Student: What is the target, and where does the binder sit?

Tutor: It is the pilus assembly protein TadE from Galliscardovia ingluviei, possibly just one domain. The site spans its first helix and nearby strands and loops. Nothing here is measured: structures and binding effects are all predictions.

Student: The target sequence is: MIALSCQDAARVTARTLAIDDDTSQAQSIAQRAIQTAVTVRVQQTDTTITVHTQCPVLPKPLSGVPFHVEGYAVATRELLQ

The starting binder, our first parent, is: PSVREKMERIKREDPGLYRRLRRRFRERLREEMGINPDEYSPEEIDHLFNQAAELADAAREYGIPFEEVEEATGLPVGDVAREIEAN

Predicted structure:
Amino acid sequence: MIALSCQDAARVTARTLAIDDDTSQAQSIAQRAIQTAVTVRVQQTDTTITVHTQCPVLPKPLSGVPFHVEGYAVATRELLQ
Amino acid sequence: PSVREKMERIKREDPGLYRRLRRRFRERLREEMGINPDEYSPEEIDHLFNQAAELADAAREYGIPFEEVEEATGLPVGDVAREIEAN
Repeated sequence: MIALSCQDAARVTARTLAIDDDTSQAQSIAQRAIQTAVTVRVQQTDTTITVHTQCPVLPKPLSGVPFHVEGYAVATRELLQ
Repeated sequence: PSVREKMERIKREDPGLYRRLRRRFRERLREEMGINPDEYSPEEIDHLFNQAAELADAAREYGIPFEEVEEATGLPVGDVAREIEAN
């Protein structure tokens, strides 16, 4: 079920970045969380990290127009000590 | 009017109905997909619900039956579209 896998990738990425705060790793974190291709975008404020994932879907092999599903997750940033 | 546009109108003009439709969507994830929706936050459920509406619009634009999109994505696209359009 790719819609839920794509959503799970967004959640894992957001939670990892909330702790690690290295947004350059976002693509590799998301890609390890899902077996299919994923594109990731990260947005952050002082208090939050927001991750959007986009995962391609092909409902018909011969449609010629790929669909995609999107994941969305928000996590609260951990304060640095 | 698209499914997404009708959904946004309902959310704006009748938030109680919107929440009832979203709750039914959440129950379908459990009943039809075998998924525990308690593992997802309310915000994640809301996003999946909106995604189902967007997929319904995309399916119509490209002439793809809802059943094929449902098999490819795992979301109950047809039921969401029918319920939104009933209002």

The first trial makes I35E, Y40D, H47Q and Q51N. Ile35 touches target Leu4, Tyr40 hydrogen-bonds to target Asp8, and His47 and Gln51 bond to target Glu70's backbone. Tighter or looser?

Tutor: Neither, by prediction. Glu35 lets go and Gln47 loses its bond, but Asn51 keeps its own and Asp40 pairs with target Arg11, perhaps compensating.

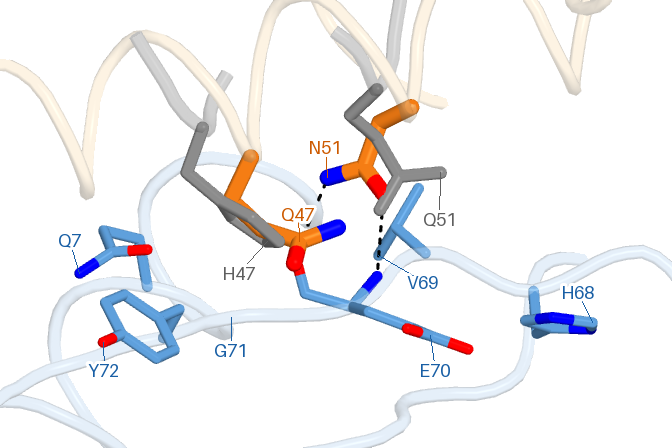
H47Q and Q51N near target Glu70 and Tyr72, with old side chains gray, new ones orange and target residues blue. In every panel, a dashed line is a polar contact in that particular model; the discussion ignores those that don't recur across predictions.

Student: Do I35F and E39D improve affinity? These loop residues meet target Leu4 and Arg11, respectively.

Tutor: No, predicted affinity is steady. Phe35 still covers Leu4, while Asp39 loses a backbone hydrogen bond to Arg11, apparently a dispensable one.

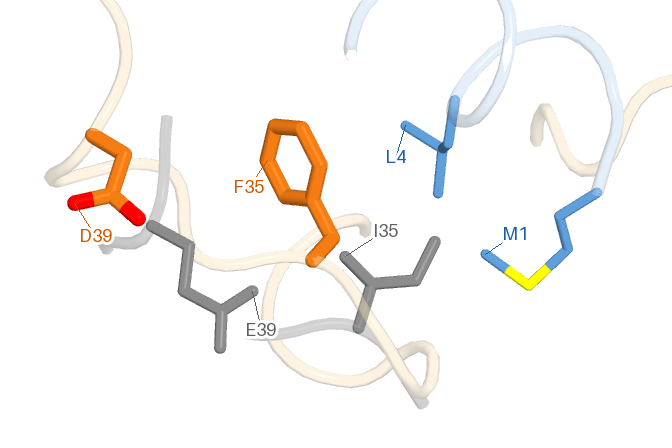
I35F and E39D with target Met1 and Leu4.

Student: Do I35V, Y40L, E68F and A72F damage the interface? The first pair touches the target's helix; Glu68 pairs with target Lys60, and Ala72 meets target Pro59.

Tutor: Yes, binding likely suffers. No reliable pose emerges, so contacts cannot explain it, though Phe72 may be too bulky.

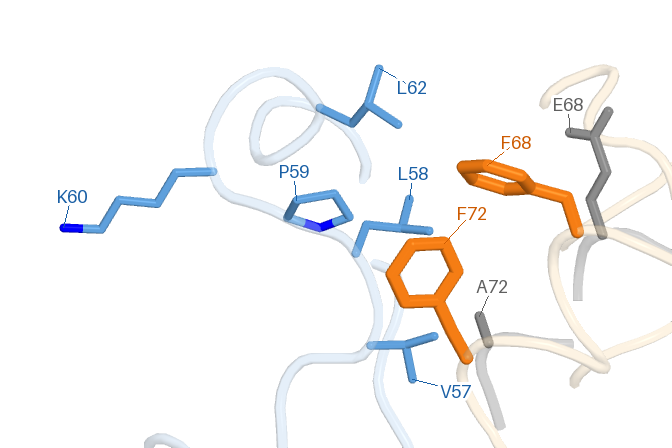
A72F and E68F near target Pro59 and Lys60.

Student: Are I35L, E44R, L48I and A59V an upgrade or a downgrade? Ile35 and Leu48 touch target Leu4, Glu44 binds target Gln7 and Arg11, and Ala59 grazes target Phe67.

Tutor: A large predicted downgrade, with the binder's placement uncertain. Reversing the charge facing Arg11 is a plausible cause.

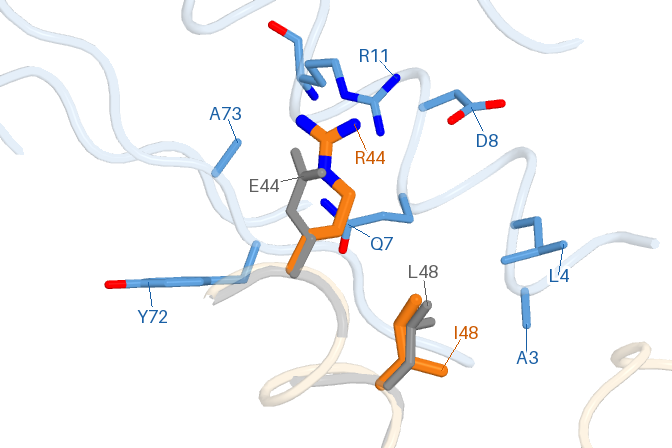
E44R and L48I, laid onto the parent's pose, near target Leu4, Gln7 and Arg11.

Student: Which way, if any, do M33R and A58F move binding? Met33 rests on target Met1, Ala58 on target Phe67.

Tutor: Modelled binding stays put. Arg33 keeps its contact and Phe58 adds target Val65, but binder Ala72 leaves target Pro59, possibly cancelling any gain.

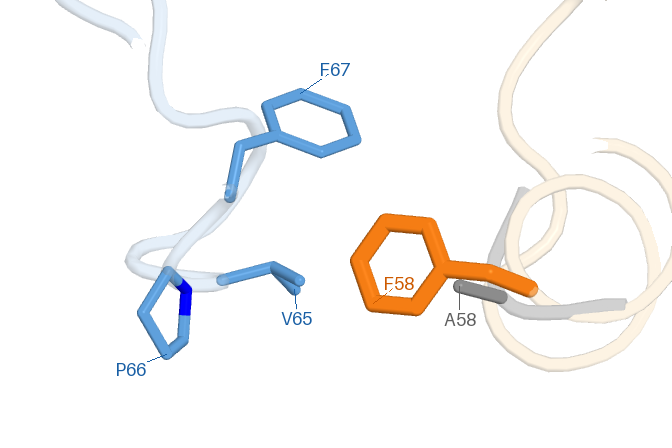
A58F beside target Val65 and Phe67.

Student: Tighter or looser after Q51M and V69W? Gln51 bonds to target Glu70's backbone; binder Val69 touches target Pro59 and Phe67.

Tutor: Looser, the prediction says, without a trustworthy pose. Methionine's side chain cannot make that bond, and tryptophan may crowd the interface.

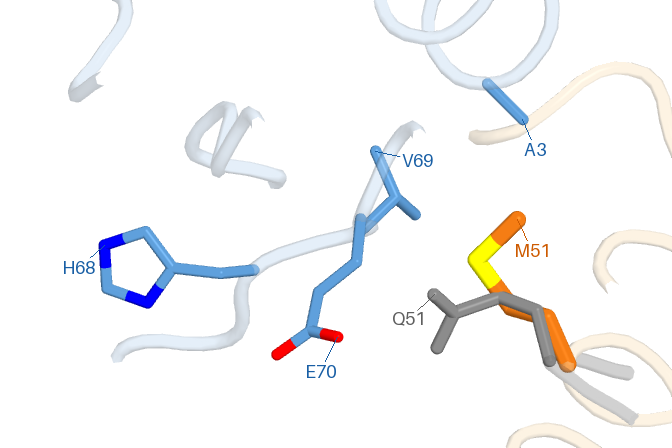
Q51M near target Val69 and Glu70.

Student: Does affinity improve with I35L, H47I and Y62R? Ile35 meets target Leu4, His47 target Glu70 through Tyr72, and Tyr62 target Val65 and Phe67.

Tutor: No, computed affinity holds. Ile47 retains only Tyr72. Leu35 and Arg62 preserve their packing, and Arg62 bonds to target Pro66's backbone, perhaps offsetting the loss.

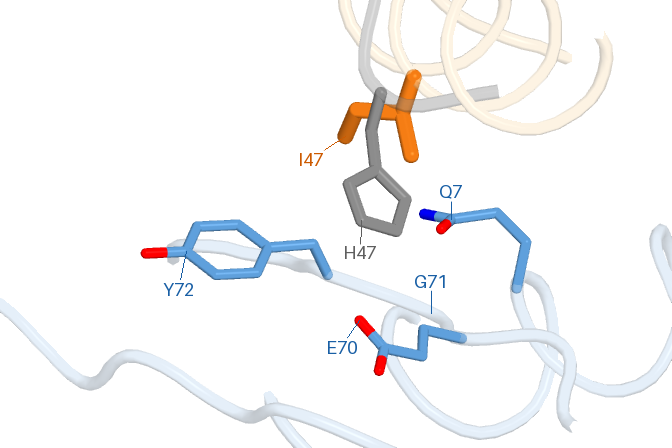
H47I near target Glu70 and Tyr72.

Student: Do L55Y, Y62R, E68Q and A72E harm the interface? Leu55 grazes target Phe67, Tyr62 lies against it, and Glu68 and Ala72 meet target Lys60 and Pro59.

Tutor: Yes, binding likely suffers badly, and the complex is too uncertain to read. Y62R was tolerated before, so suspicion falls on the others.

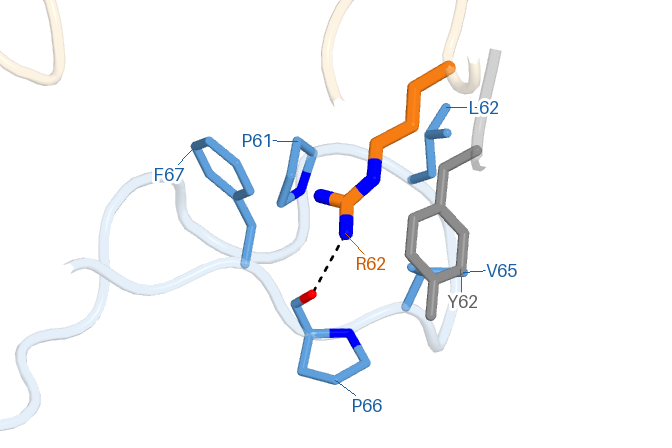
Y62R near target Val65, Pro66 and Phe67.

Student: Upgrade or downgrade for H47F, L55M, E68P and T73V? His47, Leu55 and Glu68 have their original contacts; Thr73 touches target Val57 and Val69 and bonds backbone-to-backbone with target Ala3.

Tutor: A predicted sideways move. Val73 adds a backbone bond to target Ile2, and Met55 remains peripheral. Phe47 loses its hydrogen bond and Pro68 its salt bridge, so the effects may balance.

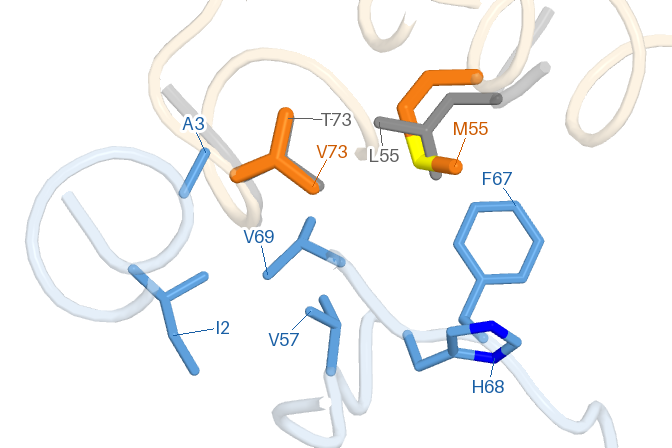
T73V and L55M near target Ile2, Ala3, Val57 and Phe67.

Student: Where do Q51E and E54R move binding? Gln51 bonds to target Glu70's backbone; Glu54, on the same helix, has no lasting contact.

Tutor: Upward, by prediction, making this the parent. Glu51 keeps the bond, and Arg54 adds one to target His68's backbone. Gripping that strand twice may outweigh the like charges of Glu51 and Glu70, though neither substitution is isolated.

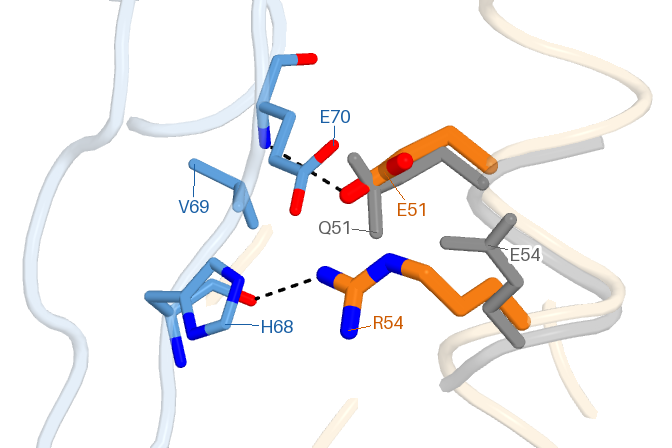
Q51E and E54R along target His68, Val69 and Glu70.

Student: Tighter or looser with E39R, T73V and A86S? Glu39 now only brushes target Arg11, Thr73 holds target Ala3 and Val69, and Ala86 makes no steady contact.

Tutor: Tighter in the model, so all are carried forward. Arg39 pairs with target Asp8; Ser86 stays uninvolved. Val73 adds packing with target Ile2 and Val57 and a backbone bond to Ile2. Valine plausibly suits these nonpolar neighbours, though its earlier combination brought no gain.

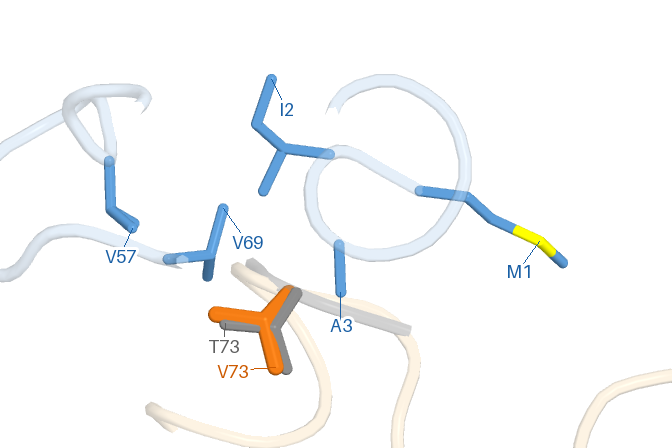
T73V among target Ile2, Ala3, Val57 and Val69.

Student: Do Y40H, E44D and A59M raise affinity? Tyr40 meets target Leu4 and Asp8, Glu44 target Gln7 and Arg11, and Ala59 skims target Phe67.

Tutor: No, predicted affinity drops. Asp44 keeps its partners and Met59 reaches Phe67, but His40 loses the Asp8 bond and binder Tyr62 leaves Phe67. Those losses may dominate.

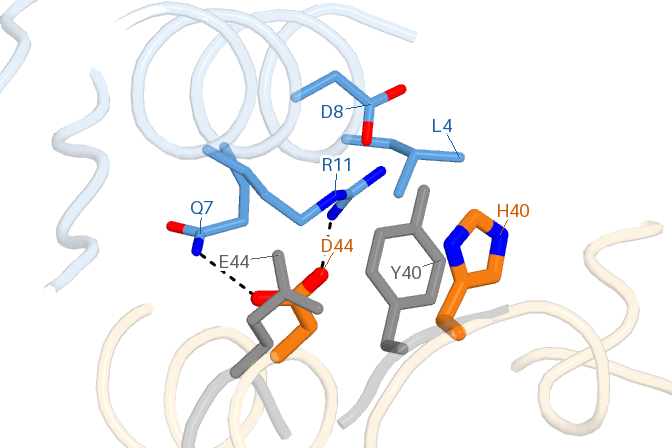
E44D and Y40H facing target Leu4, Gln7, Asp8 and Arg11.

Student: Do A52S, L55I, Y62L and E68D damage the interface? Ala52 and Glu68 lack steady contacts here; Leu55 touches target Phe67 and Val69, Tyr62 target Val65 and Phe67.

Tutor: No, they likely benefit binding, and this becomes the parent. Ile55 keeps only Phe67, Leu62 keeps both partners, Asp68 grazes target Pro59, and Ser52 stays clear. These contacts don't explain the gain.

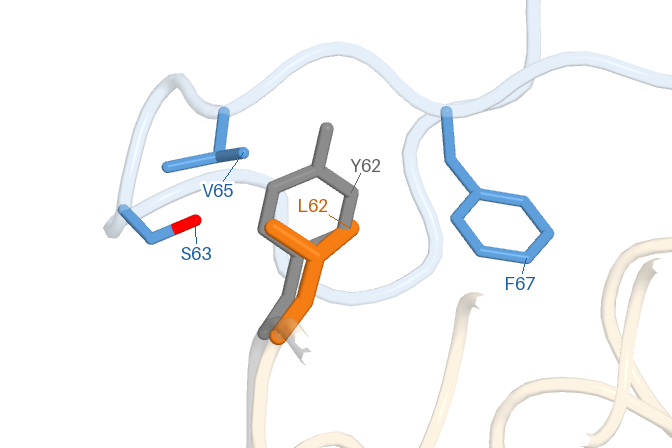
Y62L beside target Val65 and Phe67.

Student: Are Y40F, E44K, H47P and P65G an upgrade? Tyr40 touches target Leu4, Glu44 binds target Gln7 and Arg11, His47 bonds to target Glu70, and Pro65 has no steady partner.

Tutor: A steep downgrade, as computed. Phe40 keeps Leu4 and Gly65 stays free, but Lys44 forfeits its hydrogen bond and salt bridge. Pro47 shifts to Gln7 and may distort the binder's helix.

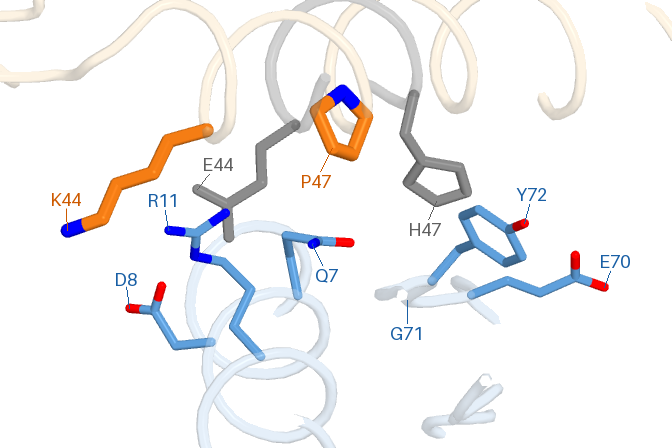
E44K and H47P near target Gln7, Arg11 and Glu70.

Student: Which direction for Y40L and A72E? Tyr40 rests on target Leu4, Ala72 on target Pro59.

Tutor: Downward, in the prediction. Leu40 keeps its contact, but binder Leu48 loses Leu4, and Glu72 moves to target Val57. A charge probably fits that nonpolar patch poorly.

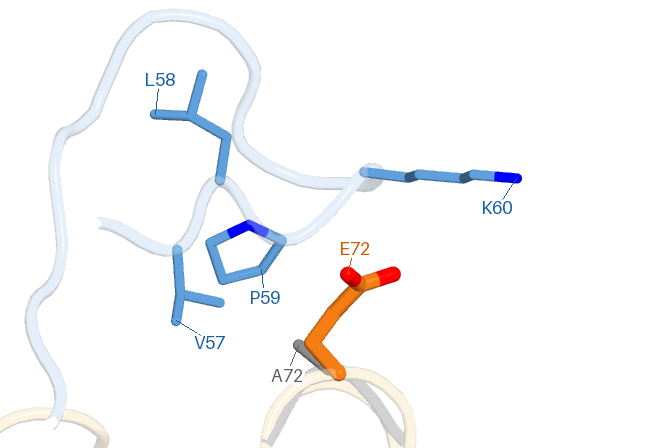
A72E near target Val57 and Pro59.

Student: Tighter or looser after Y40H, A58F and V69Y? Tyr40 touches target Leu4; binder Ala58 and Val69 touch target Phe67.

Tutor: Much looser, the model predicts. His40 nearly disengages. Phe58 and Tyr69 both reach target Val65, yet binder Leu62 and Ile64 lose Phe67. A58F was tolerated earlier, so Tyr69 or the combined bulk may displace them.

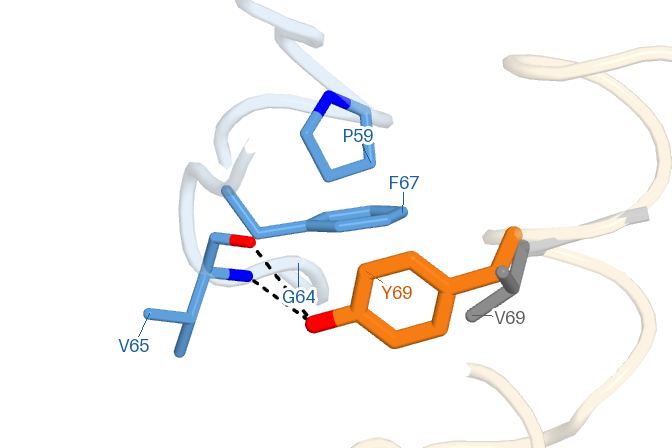
V69Y among target Pro59, Val65 and Phe67.

Student: Do H47I, R60I, A72N and L75F improve affinity? His47 bonds to target Glu70, Arg60 has no steady contact, and Ala72 and Leu75 meet target Pro59 and Ala3.

Tutor: No, predicted affinity drops sharply, leaving no dependable pose. H47I was tolerated before; polarity at 72 or bulk at 75 might be responsible.

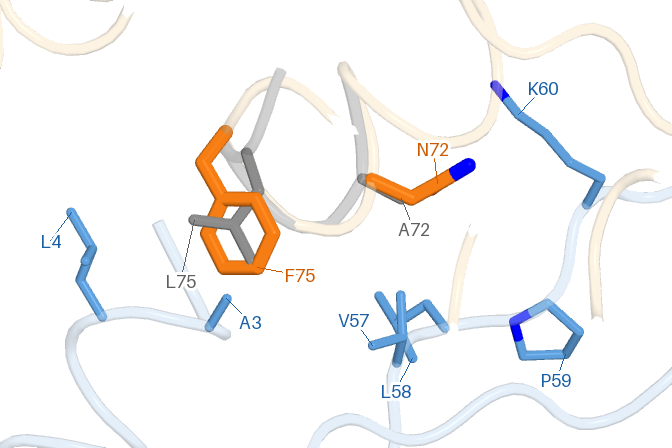
A72N and L75F near target Ala3, Val57 and Pro59.

Student: Which design is best overall?

Tutor: The last parent, predicted to bind far better than the start, with a confident interface. It carries E39R, Q51E, A52S, E54R, L55I, Y62L, E68D, T73V and A86S: PSVREKMERIKREDPGLYRRLRRRFRERLREEMGINPDRYSPEEIDHLFNESARIADAARELGIPFEDVEEAVGLPVGDVAREIESN

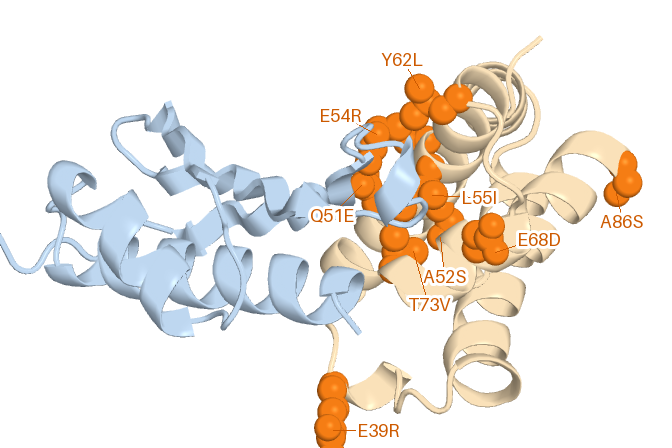
The final complex, target pale blue and binder pale orange, with side chains changed from the start as orange spheres.

Student: What does this target want from a binder?

Tutor: The predictions favor modest nonpolar side chains around target Pro59 and Phe67, supplied by binder Ile55, Ala58, Leu62, Ile64, Val69 and Ala72. Binder Ile35, Tyr40 and Leu48 cover target Leu4, while Val73 and Leu75 hold target Ala3. On the polar side, they favor Glu44 facing target Gln7 and Arg11, and His47, Glu51 and Arg54 bonding to the target strand's backbone, though 47 tolerates several replacements.

They disfavor positive charge at binder position 44, proline at 47, large aromatics at 69, and bulk or polarity at 72. Those warnings are inferences, since every such substitution came with others.